The target was a Barstar (barnase inhibitor) domain-containing protein from an unclassified Enterococcus.

Target sequence: MCNELIHTTKCEYIESDPTSKLGNCFIVNLKGNEISNKMELFSVLQKEYTLSDANSWEGITDWLTDLSWIETDNSQLIVHNYTYFLGDDNNLKDIFEEILIDFVLPFLEKEILTTVVKGEPKGFIVYLID

Starting binder sequence: REEILRIPGVEAVEERRKENGSLVYSIRVRAPNGRRFRIKVYVFPNGGAFVLIGSDRREFRFDEFKAPLEEAAEAARRVVRSVLEANQ

Predicted complex (target, then binder):
């Protein structure tokens, strides 16, 4: 299974609802129409992932490339109403996507930068729903 | 710019132009001490910019800065040289 970030529609996502059948996936839902800026995003992520802190892009990246406290092998991050997500600053969406694509997803898959510490890959799929 | 590839230690450079006019440099670097880094430099049309740096030891750095779009390649070269100088 390959970690990926998927731009999709509400209809396509509902039809493909892959997590309802497995029951072994940690799911985080973000309401894009309720998250307008960076601090609101960090607050929701801190709550949903049970993070000790969430006050910088570095911190969020470090936590999301770990996920060791999440007991399932697979996780999904689902952003609903993506059109409205982070609407206060147009640049924030680009930062969010680039962190996920280039760092979080590949590090969890263990495909890019190797570590000296042995670990198991984690499945992680991001859905951006318009 | 191809000048980034001429910096010793740079193994790959990808330049992308986004539909919104932003320039993005994705650069892989091998430092003299043998460590490897992935560097992303993203410059927005309005002069805002950010850099992401990830190492082969799972070390992450994010910084915001200002750079005019026409100086994006120079900004990327500065970041690359800074990483290389810190990892002799």
């Amino acid at each position: 299974m390959c970690n990926e970030l998927i731009h999709t529609t509400k209809c396509e996502y509902i039809e493909s609802d892959p997590t309802s059948k497995l029951g072994n996936c940690f799911i985080v839902n973000l309401k894009g129409n309720e998250i307008s800026n960076k601090m609101e995003l960090f607050s929701v992520l801190q709550k949903e992932y049970t993070l000790s802190d969430a006050n910088s892009w570095e911190g969020i990246t470090d936590w999301l490339t770990d996920l060791s406290w999440i007991e399932t092998d697979n996780s999904q991050l689902i952003v609903h109403n993506y059109t409205y997500f982070l609407g206060d600053d147009n640049n924030l969406k680009d930062i969010f996507e680039e962190i996920l694509i280039d760092f979080v997803l590949p590090f969890l898959e263990k495909e890019i930068l190797t570590t000296v510490v042995k670990g198991e890959p984690k499945g992680f799929i991001v859905y951006l729903i318009d | 710019r191809e000048e980034i590839l001429r910096i010793p230690g740079v193994e790959a450079v990808e330049e992308r132009r986004k539909e919104n006019g932003s320039l993005v440099y994705s650069i892989r670097v091998r430092a003299p001490n043998g460590r490897r880094f992935r560097i992303k430099v993203y410059v927005f049309p309005n002069g805002g910019a950010f850099v992401l740096i990830g190492s082969d030891r799972r070390e992450f750095r994010f910084d915001e800065f200002k750079a005019p779009l026409e100086e994006a390649a120079e900004a990327a070269r500065r970041v690359v040289r800074s990483v290389l100088e810190a990892n002799q």

All structures and effects described here are predictions from a structural model and have not been verified by experiment.

The first step put histidine in place of Phe62, on the binder's fifth strand, and the modelled interaction became weaker. The phenylalanine had packed against target Trp57, Glu58 and Ile95, with a backbone hydrogen bond to Glu58. The histidine variant could not be placed reliably on the target, so its contacts were unknown. A polar ring may have been a poor match for this largely hydrophobic patch. The starting design remained the parent sequence.

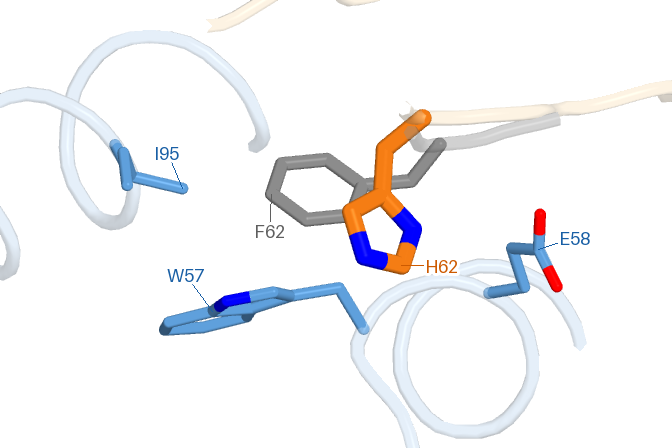
Histidine in place of binder Phe62 near target Trp57, Glu58 and Ile95, with the old side chain gray, the new one orange and target residues blue. Throughout, dashed lines are the polar contacts of just the one model drawn; the text goes by what most predictions agree on, which may be fewer bonds.

Glycine in place of Arg58, on the same strand, left the modelled interaction about the same. The arginine had formed a salt bridge with target Asp62, hydrogen-bonded to that residue's backbone and to Thr65, and packed against Thr65, Asp66 and Phe107. Glycine only grazed target Phe107 and Thr115. The arginine's network therefore seemed dispensable here, although a new hydrogen bond from binder Asn20 to target Asp94 may have offset its loss. The swap was not kept.

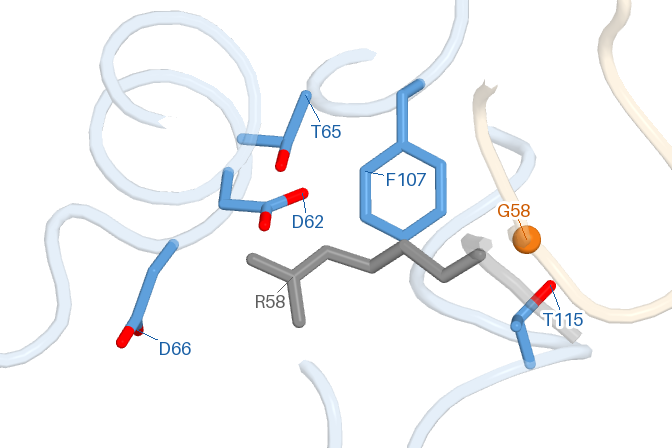
Glycine in place of binder Arg58, with target Asp62, Thr65, Asp66, Phe107 and Thr115.

With valine in place of Phe62, the modelled interaction was again essentially unchanged. Valine retained the packing on target Trp57 and the backbone hydrogen bond to Glu58, but did not reach Ile95. Nearby, binder Glu64 gained a salt bridge with target Lys38 and a hydrogen bond to Trp57. Set beside the histidine result, this suggested that nonpolar character mattered more here than a ring. The parent sequence kept its phenylalanine.

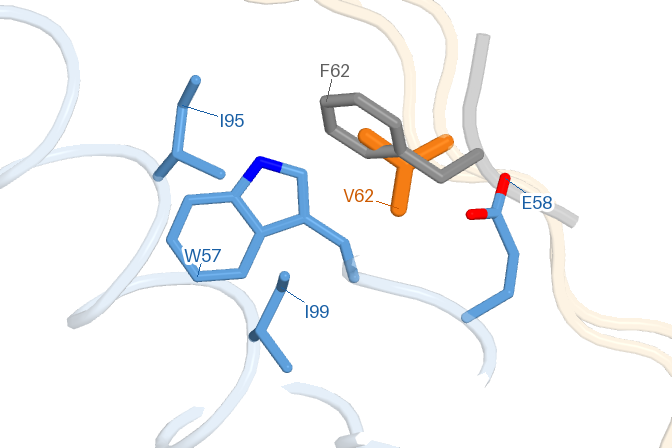
Valine in place of binder Phe62, with target Trp57, Glu58, Ile95 and Ile99.

The next step placed valine instead of Tyr42 on the third strand, and the modelled interaction grew stronger. The tyrosine had hydrogen-bonded to target Asp94 and packed against Asp94 and Glu98, whereas valine made only marginal contact with Glu98. The new contacts lay elsewhere: binder Lys18 packed against Asp94, Asn20 hydrogen-bonded to it, and Arg38 hydrogen-bonded to the backbone of target Asp102. Removing the bulky ring probably gave neighbouring polar groups better access to this acidic helix. The variant became the parent sequence.

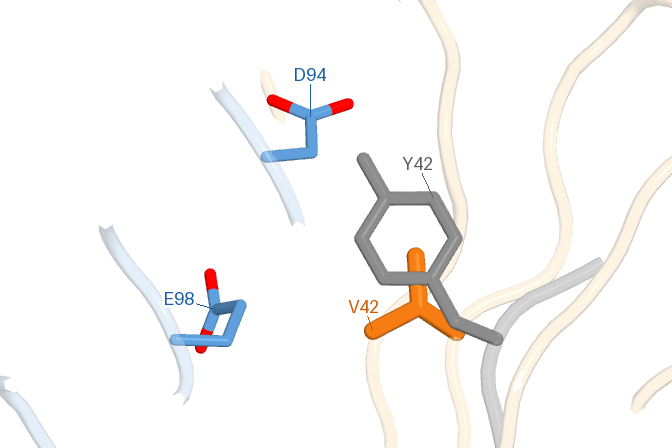
Valine in place of binder Tyr42, with target Asp94 and Glu98.

Asparagine in place of Lys40, also on the third strand, made the modelled interaction much stronger. The lysine had formed salt bridges with target Glu98 and Asp102 and packed against both, as well as Phe103. Asparagine preserved that packing and replaced the salt bridges with hydrogen bonds. Binder Arg16 also gained a salt bridge with Asp102, and Val24 packed against Glu98. A short, neutral amide may have satisfied the carboxylates with less cost from burying charge, leaving Arg16 to pair with them. This swap was carried forward alongside Val42.

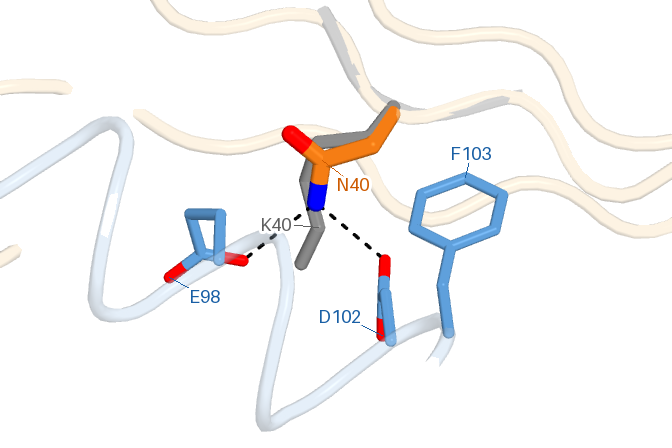
Asparagine in place of binder Lys40, with target Glu98, Asp102 and Phe103.

The modelled interaction became much weaker with arginine in place of Phe60, on the fifth strand. The phenylalanine had lain against target Glu58, Thr61, Asp62, Thr65, Phe103 and Phe107. Arginine still packed against Glu58 and Thr61 and hydrogen-bonded to Thr65, but lost the contacts with Asp62 and the aromatic rings. Despite the acidic residues nearby, it formed no salt bridge, and a charged group probably could not replace the hydrophobic packing. The swap was discarded.

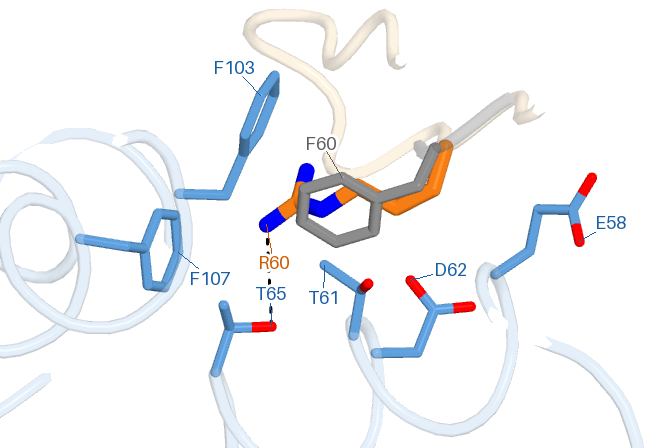
Arginine in place of binder Phe60, with target Glu58, Thr61, Asp62, Thr65, Phe103 and Phe107.

Methionine in place of Phe62 had little effect on the modelled interaction. It kept the packing against target Trp57 and Glu58 and the backbone hydrogen bond to Glu58. It lost contact with target Ile95, which binder Phe44 picked up instead. As with valine, the site appeared to accept a different nonpolar side chain without benefiting from it, and the parent sequence stood.

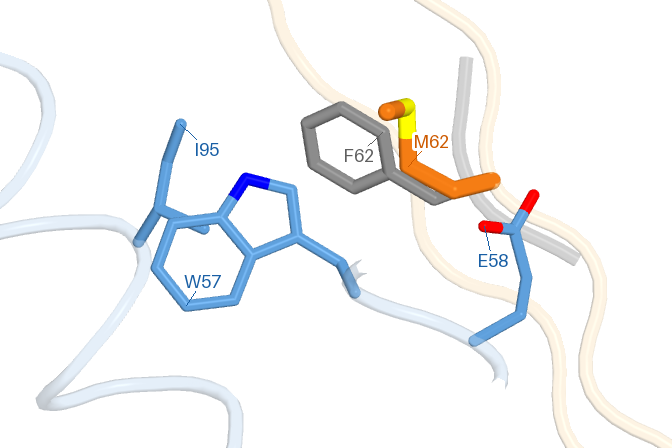
Methionine in place of binder Phe62, with target Trp57, Glu58 and Ile95.

Glutamine in place of Asn20, in the loop between the binder's first and second strands, strengthened the modelled interaction. The asparagine had hydrogen-bonded only to target Asp94. Glutamine kept that bond, added hydrogen bonds to Asn91 and the backbone of Asn90, and packed against Asn90 and Asp94. Its extra methylene group probably let the amide reach further along this polar stretch of helix. Gln20 joined Asn40 and Val42 in the parent sequence.

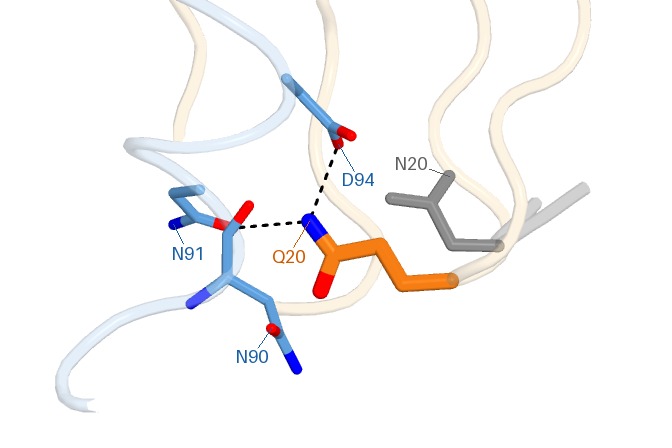
Glutamine in place of binder Asn20, with target Asn90, Asn91 and Asp94.

A step to arginine in place of Ser26, on the second strand, produced no appreciable change in the modelled interaction. The serine had hydrogen-bonded to target Asp102. Arginine instead formed a salt bridge with Glu98 and packed against Ile101 and Asp102, while binder Arg16 lost its salt bridges with Glu98 and Asp102. The new charge seemed to take over an existing role rather than add one. Serine was retained.

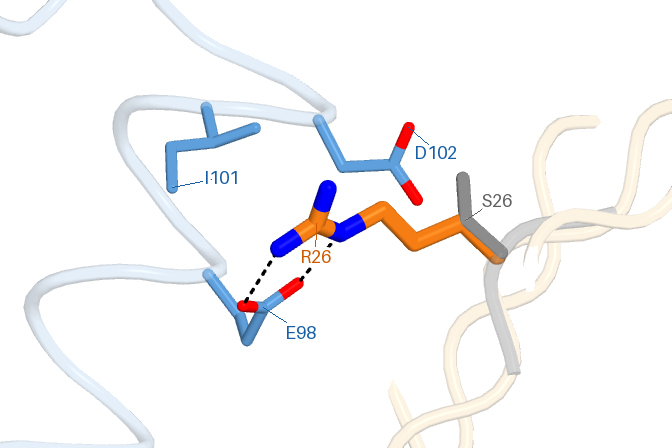
Arginine in place of binder Ser26, with target Glu98, Ile101 and Asp102.

The modelled interaction also held steady with asparagine in place of Asp56, in the loop before the fifth strand. The aspartate had packed against target Leu113 and Thr114, with a hydrogen bond between its backbone and that of Thr114. Asparagine merely brushed this target loop, at Ile112, Leu113 and Thr115 to Val117. Since looser contact carried no evident cost, this edge of the interface probably contributed little. The swap was not adopted.

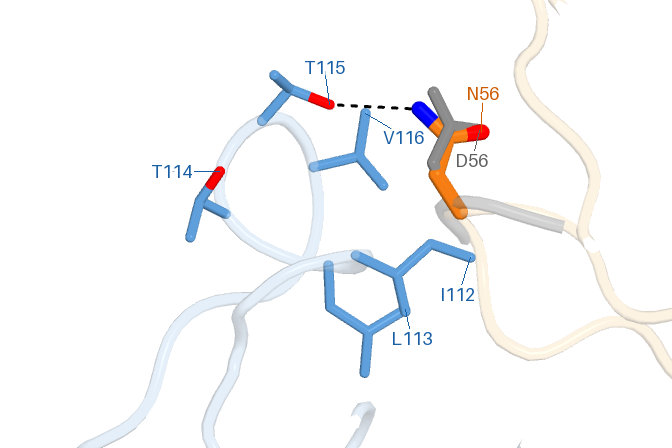
Asparagine in place of binder Asp56, with target Ile112, Leu113, Thr114, Thr115 and Val116.

Glutamine in place of Arg38, on the third strand, left the modelled interaction near that of the parent sequence. The arginine's salt bridges with target Asp102 and Glu111 disappeared, but glutamine maintained the packing against Asp102 and Phe103, and binder Arg28 gained contact with target Ile112. Positive charge thus appeared optional at this position. The parent sequence was unchanged.

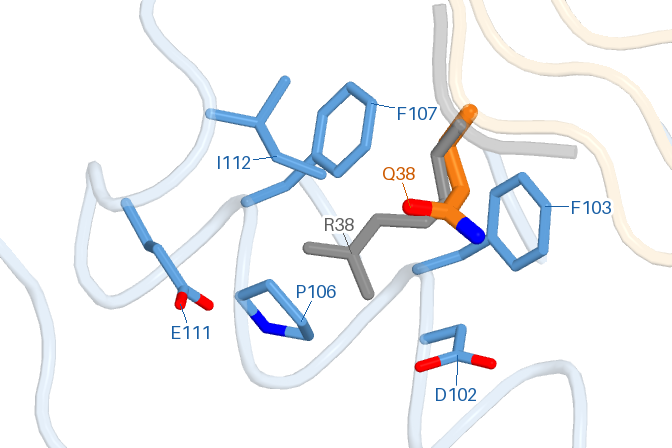
Glutamine in place of binder Arg38, with target Asp102, Phe103, Pro106, Phe107, Glu111 and Ile112.

Lysine in place of Val24, on the second strand, weakened the modelled interaction sharply. The valine had simply packed against target Glu98. Lysine did so too and added salt bridges with Glu98 and Asp102, while binder Arg16 lost those same bridges and Lys18 lost its packing on target Asp94. Arg26 had displaced the Arg16 bridges without a penalty, so that exchange alone did not explain the drop. Position 24 may have been too enclosed for a long, charged side chain. Valine stayed.

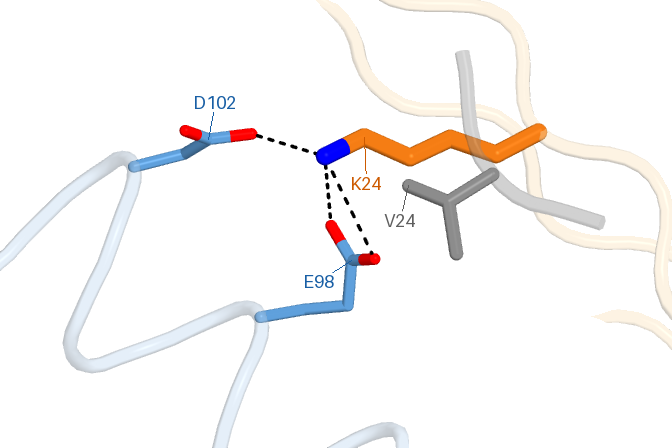
Lysine in place of binder Val24, with target Glu98 and Asp102.

With serine in place of Phe44, on the third strand, the modelled interaction became weaker. The phenylalanine had packed against target Asn91 and Ile95, whereas serine scarcely reached Asn91. Binder Gln20 also lost its hydrogen bond to Asn91 and its packing on Asp94. The ring probably both covered Ile95 and helped position the neighbouring glutamine, which a small polar residue could not do. The swap was dropped.

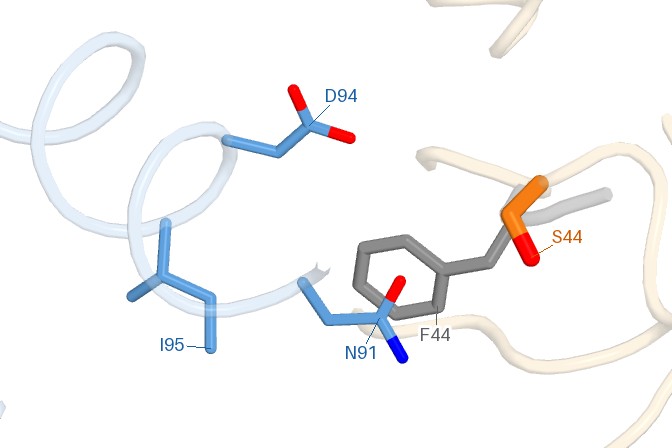
Serine in place of binder Phe44, with target Asn91, Asp94 and Ile95.

Valine in place of Arg58 gave a weaker modelled interaction. Valine packed only against target Phe107, giving up the arginine's polar bonds to Asp62 and Thr65 and its packing on Thr65, Asp66 and Leu113. Glycine had forfeited the same polar bonds without harm, so the lost contacts did not fully explain the result. Valine's branched shape may have fitted poorly, or the arginine may have mattered more in this later parent sequence, which kept it.

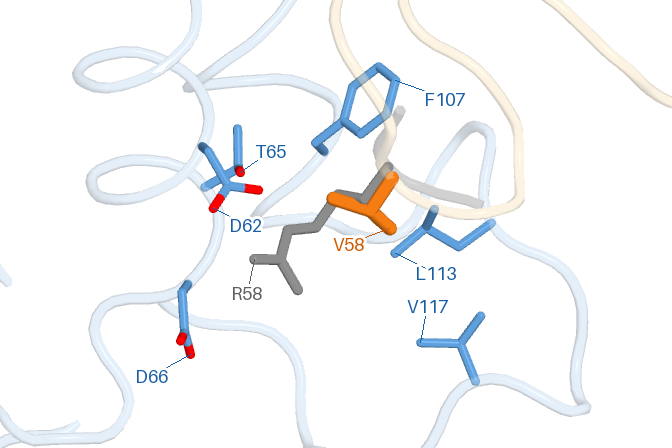
Valine in place of binder Arg58, with target Asp62, Thr65, Asp66, Phe107, Leu113 and Val117.

The modelled interaction became far weaker with leucine in place of Gly54, on the fourth strand. The glycine had been only in light contact with target Phe103 and Phe107. Leucine packed against Phe103, but binder Asn40 and Val42 lost their packing on target Glu98, and Lys18 lost its packing on Glu97. Although some contacts formed elsewhere, the added bulk probably forced the sheet into a less favorable position on the target. Glycine was kept.

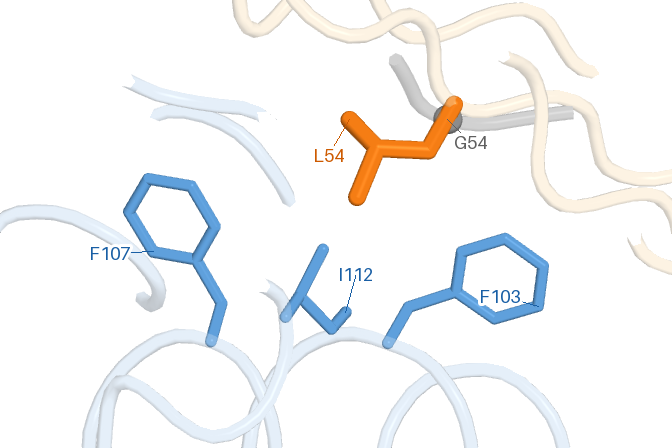
Leucine in place of binder Gly54, with target Phe103, Phe107 and Ile112.

Leucine in place of Phe60 weakened the modelled interaction. It kept the packing against target Thr61, Asp62 and Phe103 but lost Glu58, Thr65 and Phe107. The penalty was smaller than with arginine, consistent with a site that preferred a hydrophobic group and was best filled by a broad aromatic ring. The parent sequence retained Phe60.

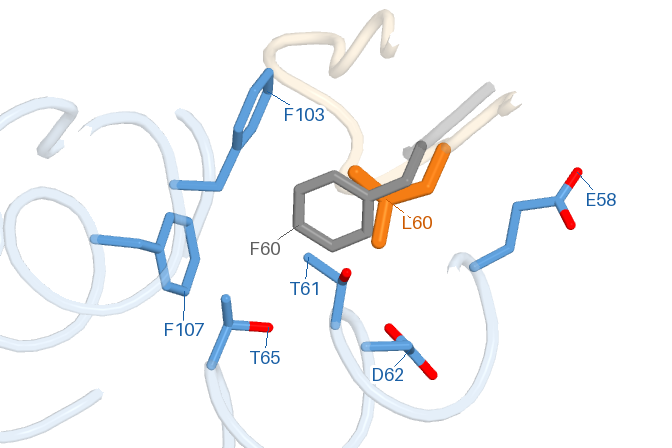
Leucine in place of binder Phe60, with target Glu58, Thr61, Asp62, Thr65, Phe103 and Phe107.

The best design overall carried glutamine in place of Asn20, asparagine in place of Lys40 and valine in place of Tyr42. Its interface was predicted with confidence, and its modelled interaction was much stronger than that of the starting design.

Final binder sequence: REEILRIPGVEAVEERRKEQGSLVYSIRVRAPNGRRFRINVVVFPNGGAFVLIGSDRREFRFDEFKAPLEEAAEAARRVVRSVLEANQ

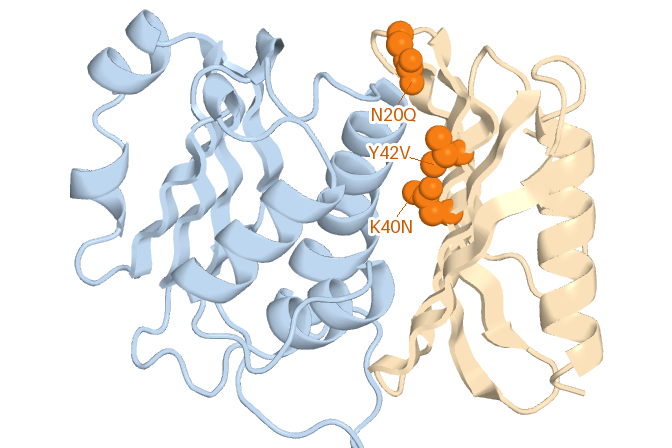
The final complex, with the target pale blue, the binder pale orange and the side chains that differ from the start shown as orange spheres.

Taken together, the predictions favored a binder sheet that met the target's hydrophobic residues with nonpolar side chains. They favored phenylalanine at binder position 60, against target Phe103 and Phe107, and at position 44, against Asn91 and Ile95. Position 62 accepted phenylalanine, valine or methionine beside target Trp57, but not histidine, and glycine suited position 54 far better than leucine. Binder Phe50 and Leu52 completed this hydrophobic surface but were not varied.

Along the target's polar stretch from Asn90 to Asp102, the predictions favored neutral hydrogen-bonding groups of the right length: asparagine at binder position 40 for Glu98 and Asp102, and glutamine at position 20 for Asn90, Asn91 and Asp94. Compact valines suited positions 24 and 42, with Arg16 and Lys18 supplying salt bridges from the first strand. Positions 26, 38 and 56 tolerated the swaps tried, and arginine remained the safer choice at 58. The predictions argued against adding bulk at 42 or 54, shrinking the rings at 44 or 60, and placing positive charge at 24, 40 or 60 simply because acidic target residues lay close by.